The target was FliE from Endozoicomonas, a protein of the hook-basal body complex of the bacterial flagellum. Its site was a largely helical surface of hydrophobic side chains, with polar and charged residues alongside. The binder was a 75-residue minibinder with four helices.

Target sequence: MENLSTSQIAQDVQELINIGKPGAVAPSGAITNEETPGFGELMKSALDAVNQQQKTAAGMMTDIETGKSKDLLGAMLASQKASLSFQALVQIRNKAVAAYEEIMRMQV

Starting binder: SRETVRRAGRKASRIARATGDPILGVMLFFAALSGQRLPPSVTVEIRRDLARLSEDPDLSEDVREAVREILEALR

Predicted starting complex, target first:
């Protein structure tokens, strides 16, 4: 397990942003030998999280509707979280389209 | 390059584990890729993974449909 401080996480985020900019110097060499999940596994984890959040929200809303629960705030927060997670999937599509369009512009 | 994509994937996975947010990891991965010229072999691997996930019975149809829209955007 890798121990990351808040400062280290911020540095990793900035490095990913820098990799995404045209003309960035690619990090060479020195990356350690630790195994990491590939794209498919990372994507599966994200989709499982969205799927589970949607199921949790739906179940909590059903429990409100049937009178099994009075926790309306909890159900509403779960629904909001599921909605934001699904919107994140839509943003992934928009990022992919934006990258494709930028490549086409650079090659004209 | 393929090496750059692998490095981005490792950092995205580290962030996902450290934050407990794999969705953030995927978003950061695609943000990093948006500034790279992807070799066709990387694109084929990504599309193959997405196609498999678009038919995963453990996912709801809404999630599978969202995956199919991402896959279509990468054609």

All structures and binding effects here were computed, and confirming them would take experiments. Each trial mutated the best binder so far, called the reference. Mutated residues always belong to the binder, and the residues they touch belong to FliE.

## Trial 1: S34Y+R37T

Both positions lay in a binder loop, where Ser34 rested on FliE's Ala99 and Arg37 grazed Met106. The pair was predicted to hurt binding. The variant had no reliable docked structure, so the contacts offered no explanation.

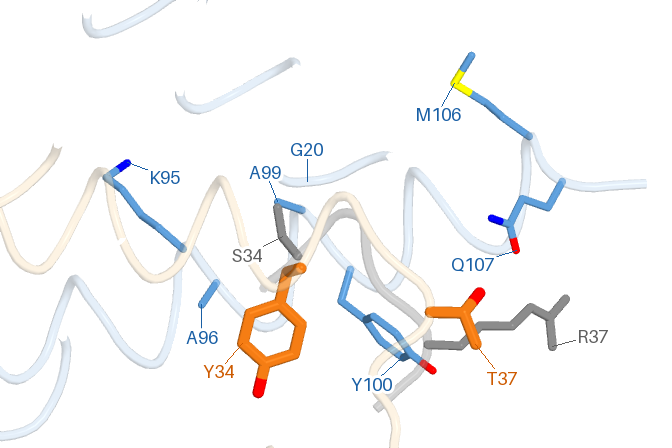
S34Y+R37T near FliE's Ala99 and Met106, with old side chains in gray, new ones in orange and target residues in blue. In every panel, a dashed line is a polar contact in that particular model; the text follows the consensus of the predictions, so the two can differ.

## Trial 2: K11N+I23A

Lys11, in helix 1, formed salt bridges with FliE's Asp12 and Glu15. Ile23, in helix 2, lay against Ala46, Val50, Ser85 and Ala88. This variant was dropped as a weaker predicted binder. Its placement was uncertain, and losing either the charge or the hydrophobic bulk could have been responsible.

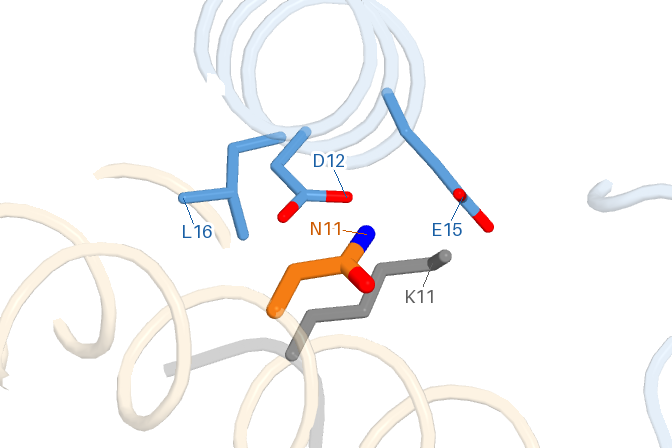
K11N beside FliE's Asp12, Glu15 and Leu16.

## Trial 3: D58N+V63L

Asp58, in a loop, hydrogen-bonded through its backbone to FliE's Asn51, while Val63 in helix 4 touched Leu47 and Asn51. The computed effect on complex formation was negligible, so the reference stayed. Asn58 kept the bond, which required no particular side chain. Leu63 traded Leu47 for Val50 and Phe86, but contacts lost elsewhere may have offset any benefit.

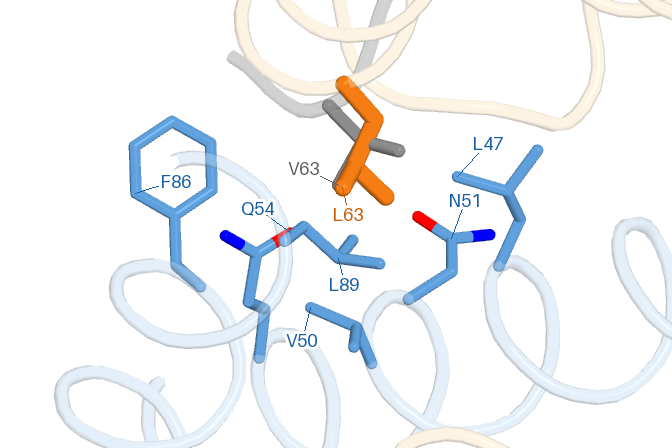
V63L among FliE's Leu47, Val50, Asn51 and Phe86.

## Trial 4: V26L+I70L

Val26, in helix 2, nestled among FliE's Leu42, Met43, Ala46 and Ile92. Ile70, in helix 4, met Ile92 and Arg93. The variant's predicted affinity came out behind the reference, and no dependable complex emerged. Both mutations preserved hydrophobicity, suggesting that shape mattered at one position or both.

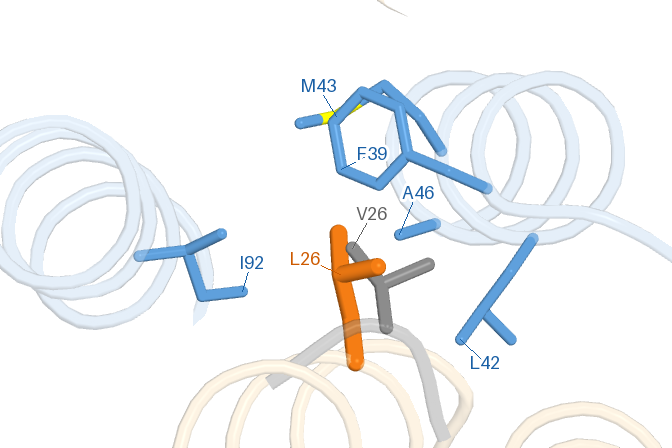
V26L with FliE's Leu42, Met43, Ala46 and Ile92.

## Trial 5: L53Q+D58Y

Leu53, in helix 3, covered FliE's Met43, Lys44 and Leu47, and Asp58 made its backbone bond to Asn51. When both mutations were introduced, modelled binding declined and the docking became uncertain. A polar glutamine may have suited that greasy patch poorly, though the tyrosine could also have interfered.

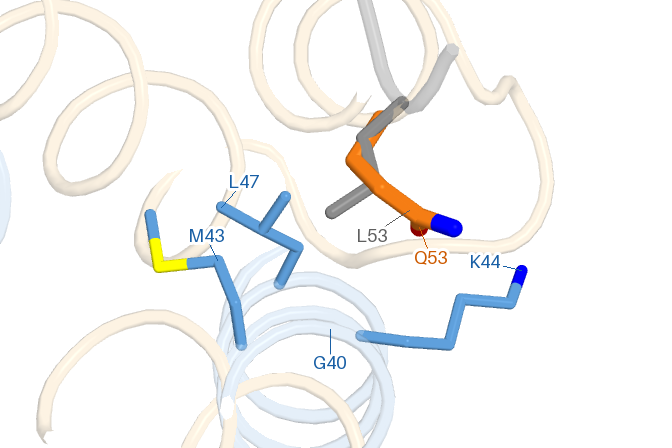
L53Q near FliE's Met43, Lys44 and Leu47, with the variant overlaid on the earlier pose.

## Trial 6: A31V+D56E

Ala31, in helix 2, only brushed FliE's Gly20, and the loop residue Asp56 paired with Lys44. The change seemed to hurt predicted binding. Without a trustworthy bound structure, the cost of these modest enlargements went unexplained.

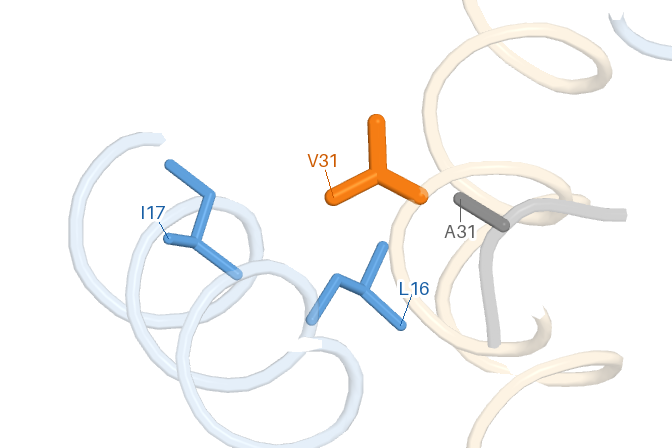
A31V near FliE's Leu16 and Ile17.

## Trial 7: I23L+L59Y

Ile23 sat among FliE's Ala46, Val50, Ser85 and Ala88, while Leu59, in the loop before helix 4, touched Leu47 and Asn51. The pair was predicted to help binding and entered the reference.

Leu23 kept those neighbours and also reached Leu89. Tyr59 retained its packing and added a hydrogen bond to Asp48, as a ring tipped with a hydroxyl can do at the edge of a hydrophobic patch. Helix 4 gained contacts with FliE's Phe86 and Arg93, although the binder's Asp56 lost its salt bridge. Either mutation could have supplied the gain.

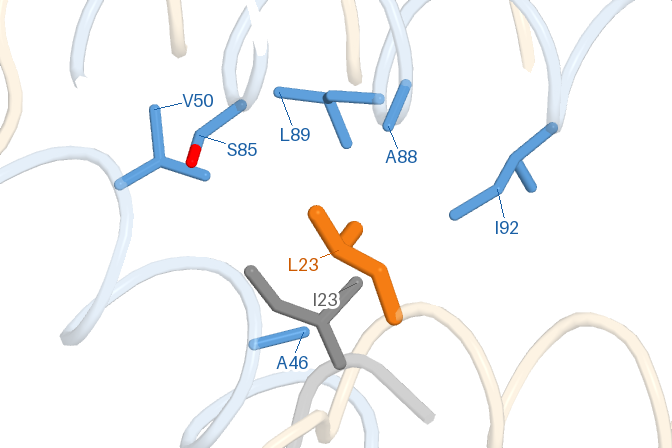
I23L among FliE's Ala46, Val50, Ser85, Ala88 and Leu89.

## Trial 8: R14K+V26F+S60D

Arg14, in helix 1, paired with FliE's Asp12. Val26 touched Leu42, Met43 and Ile92, and the loop residue Ser60 hydrogen-bonded to Asn51 and Gln54. The variant was discarded, with far weaker predicted binding and no credible pose. As with the earlier leucine, a larger residue may have crowded position 26, but neither was tested alone.

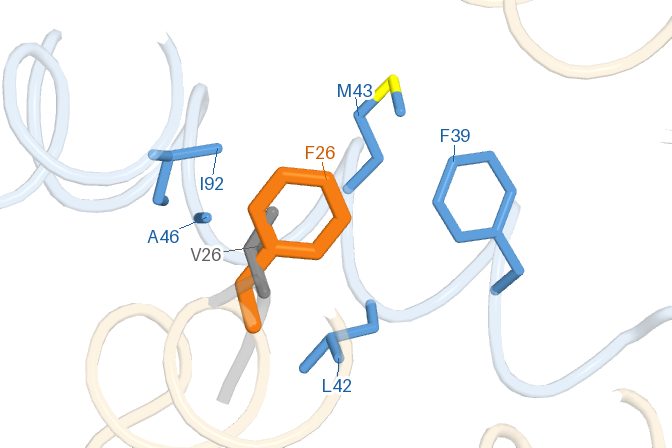
V26F with FliE's Leu42, Met43 and Ile92.

## Trial 9: R10N+Q36W

Arg10, in helix 1, leaned on FliE's Thr36. The binder's loop residue Gln36 touched Ile19 and hydrogen-bonded to its backbone. The predicted consequence for complex formation was a large loss. Tryptophan might have disrupted that bond, but the docking was too uncertain to tell.

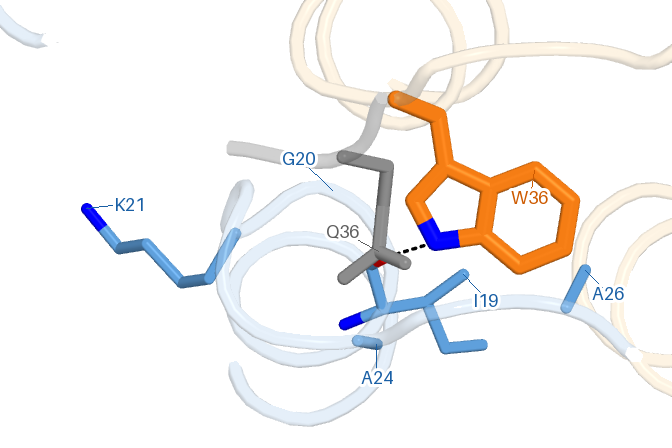
Q36W near FliE's Ile19, Gly20 and Lys21.

## Trial 10: E3R+A31E+A66L

Glu3, in helix 1, had no stable partner, Ala31 skimmed FliE's Gly20, and Ala66 in helix 4 touched Leu89. In computed affinity this variant came out ahead, and it became the reference.

Arg3 also lacked a steady partner, but Glu31 formed a salt bridge with Lys95, and Leu66 spread across Phe86, Leu89, Val90 and Arg93. Pairing a target charge and covering more hydrophobic surface were both plausible sources of the improvement.

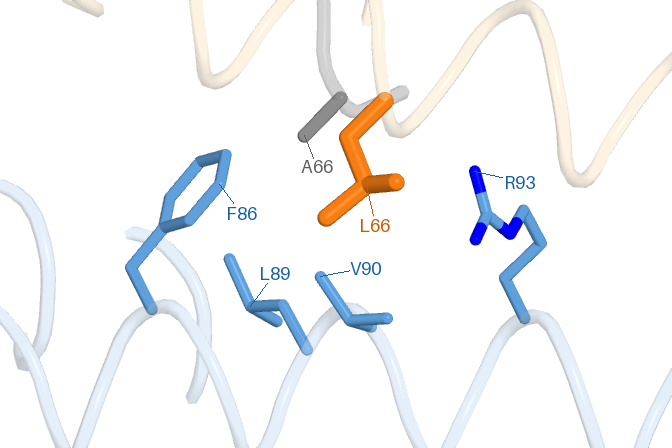
A66L against FliE's Phe86, Leu89, Val90 and Arg93.

## Trial 11: I46Q+S60N

Ile46, in helix 3, lay on FliE's Phe39, and Ser60 hydrogen-bonded to Gln54. With these mutations, predicted binding fell. Asn60 kept its bond and added a backbone bond to Asn51, whereas Gln46 left Phe39 for Gly40. Losing hydrophobic cover on the ring was a likely cost, though other contacts shifted too.

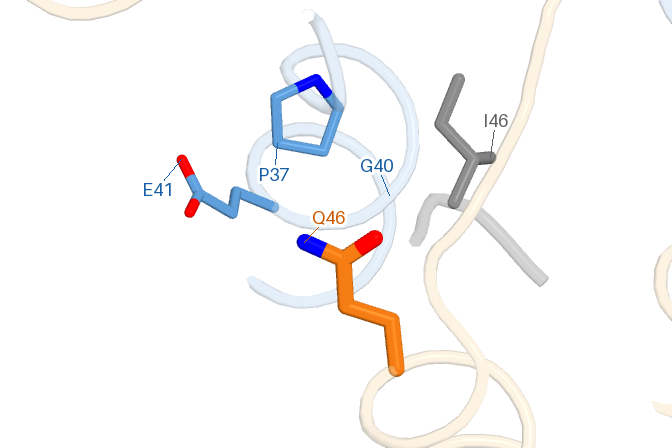
I46Q near FliE's Pro37, Gly40 and Glu41, with the old binder overlaid on the new pose.

## Trial 12: M27F+T43R

Met27, in helix 2, touched FliE's Ile92, while Thr43 in helix 3 hardly reached Tyr100. The change appeared to help modelled binding and was carried forward. Phe27 spanned Gln91, Ile92 and Lys95, and Arg43 found no lasting partner. The broad ring, able to lie against the carbon stretches of polar side chains, was the likelier contributor.

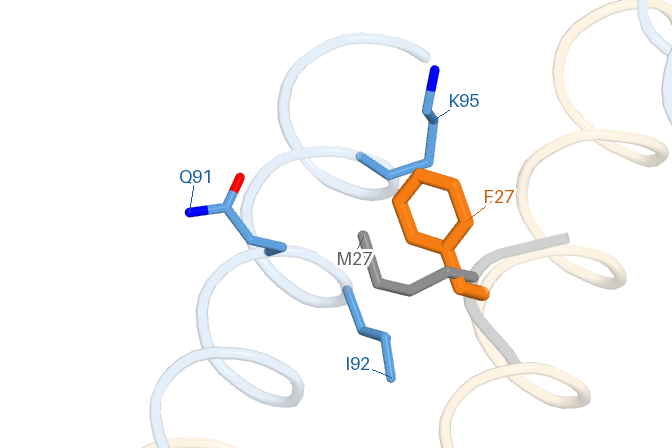
M27F beside FliE's Gln91, Ile92 and Lys95.

## Trial 13: L66K+E69D

In helix 4, Leu66 covered FliE's Phe86, Leu89, Val90 and Arg93, and Glu69 formed a salt bridge with Arg93. The pair was predicted to hurt binding severely.

Lys66 retained only Leu89 and Val90, and Asp69 touched Arg93 without the salt bridge. The binder's Val63 also lost Phe86 and Leu89. Lysine probably put a charge on hydrophobic surface, while aspartate, one carbon shorter than glutamate, may have lacked the reach to pair.

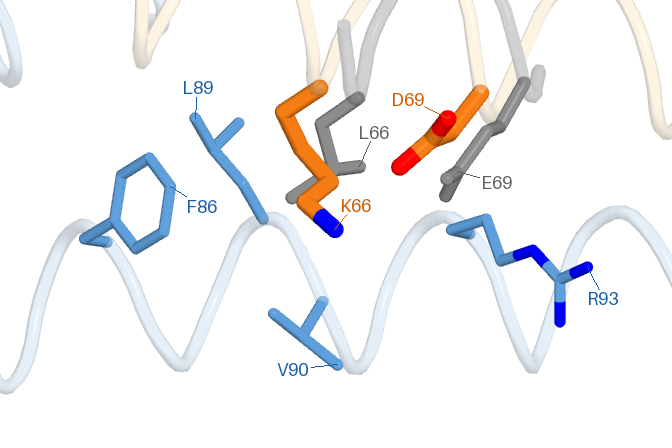
L66K+E69D facing FliE's Phe86, Leu89, Val90 and Arg93.

## Trial 14: G9L+L28A

Gly9, in helix 1, made glancing contact with FliE's Thr36 and Pro37. Leu28, in helix 2, rested on Val13 and Leu16. This variant was a keeper, predicted to bind better, and became the reference.

The pose shifted. Leu9 settled against Thr36, Gly38 and Phe39, while Ala28 had no steady contact. The binder's Lys11 lost its salt bridges to FliE's Asp12 and Glu15, and its Ser34 gained a hydrogen bond to Glu102. Better packing around Phe39 may have outweighed the contacts surrendered near FliE's N-terminus.

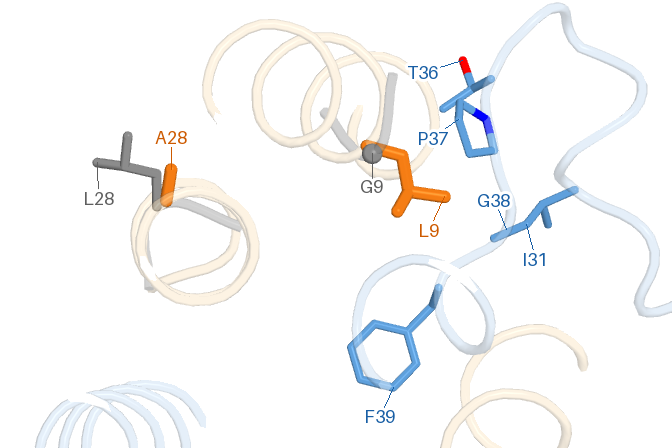
G9L+L28A with FliE's Thr36, Gly38 and Phe39, the old binder overlaid on the new pose.

## Trial 15: L23I+E31A+Y59L

These mutations restored three starting residues. Leu23 touched FliE's Ala46, Val50, Ser85, Ala88, Leu89 and Ile92. Glu31 now lay against Lys95, and Tyr59 hydrogen-bonded to Asp48. The computed result was a large loss in complex formation.

Ile23 no longer reached Ala88, Leu89 or Ile92, Ala31 lost Lys95, and Leu59 could not bond to Asp48. This supported the value of the three replaced residues as a group, without ranking them.

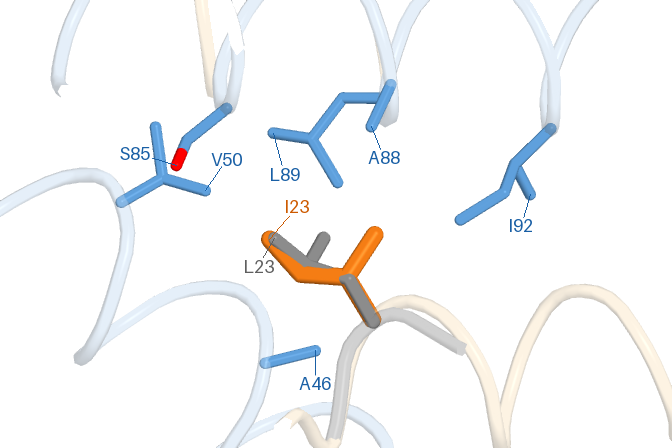
L23I among FliE's Ala46, Val50, Ala88, Leu89 and Ile92, with the old binder overlaid on the new pose.

## Trial 16: R6G+E31P

Arg6, in helix 1, had no consistent partner, and Glu31 rested on FliE's Lys95. Predicted affinity came out far behind the reference. Gly6 just brushed Thr36, and Pro31 lost Lys95 and only grazed Gly20. Glycine and proline both tend to destabilize helices, so the binder's own structure may also have suffered.

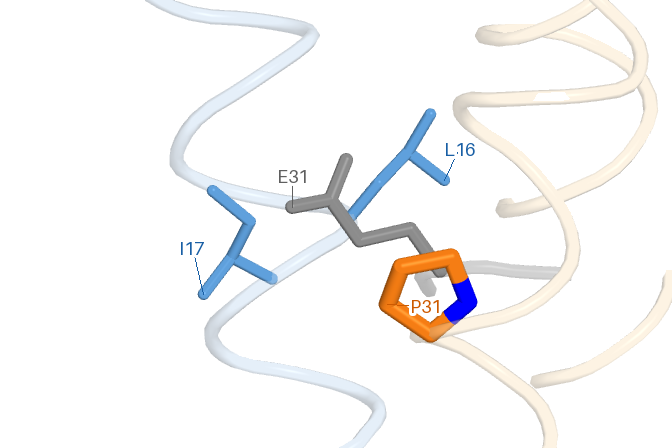
E31P near FliE's Leu16 and Ile17, with the old binder overlaid on the new pose.

## Trial 17: L9V+F30Q

Leu9 touched FliE's Thr36, Gly38 and Phe39, while Phe30 in helix 2 bridged Phe39, Ile92, Lys95 and Ala96. Once both were replaced, modelled binding declined steeply and no reliable complex remained. Shortening one side chain and making the other polar may have stripped the packing around Phe39.

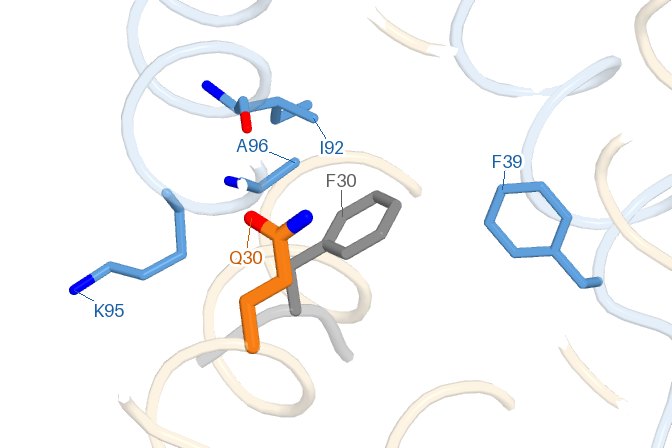
F30Q near FliE's Phe39, Ile92, Lys95 and Ala96, with the variant overlaid on the earlier pose.

## The resulting binder

The best design came from trial 14 and carried E3R+G9L+I23L+M27F+L28A+A31E+T43R+L59Y+A66L. It was predicted to bind far better than the start, with a confidently modelled interface.

Final binder: SRRTVRRALRKASRIARATGDPLLGVFAFFEALSGQRLPPSVRVEIRRDLARLSEDPDYSEDVRELVREILEALR

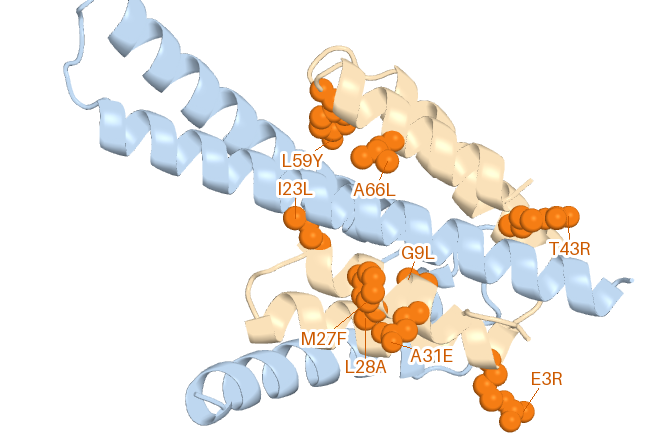
The final complex, with FliE in pale blue, the binder in pale orange and side chains that differ from the start as orange spheres.

The predictions favored broad hydrophobic coverage of FliE's helices, though mutations always came in groups and individual roles remained inferences. The binder's Leu9, Phe29, Phe30, Ile46 and Leu50 surrounded FliE's Phe39. Its Leu23, Val26, Phe27 and Phe30 converged on Ile92, with leucine preferred at 23, a compact residue at 26 and aromatic rings at 27 and 30. Its Leu53 covered FliE's Met43 and Leu47, while Val63 and Leu66 covered Phe86 and Leu89.

At the rim, the models favored side chains long enough to meet FliE's charges: the binder's Tyr59 for Asp48, Glu31 for Lys95 and Glu69 for Arg93. Contacts with FliE's Asp12, Glu15 and Leu16 appeared dispensable in the final pose. The predictions argued against polar or charged residues at binder positions 30, 46, 53 and 66, extra bulk at 26, shorter side chains at 9, 23 and 69, and new glycines or prolines within the helices.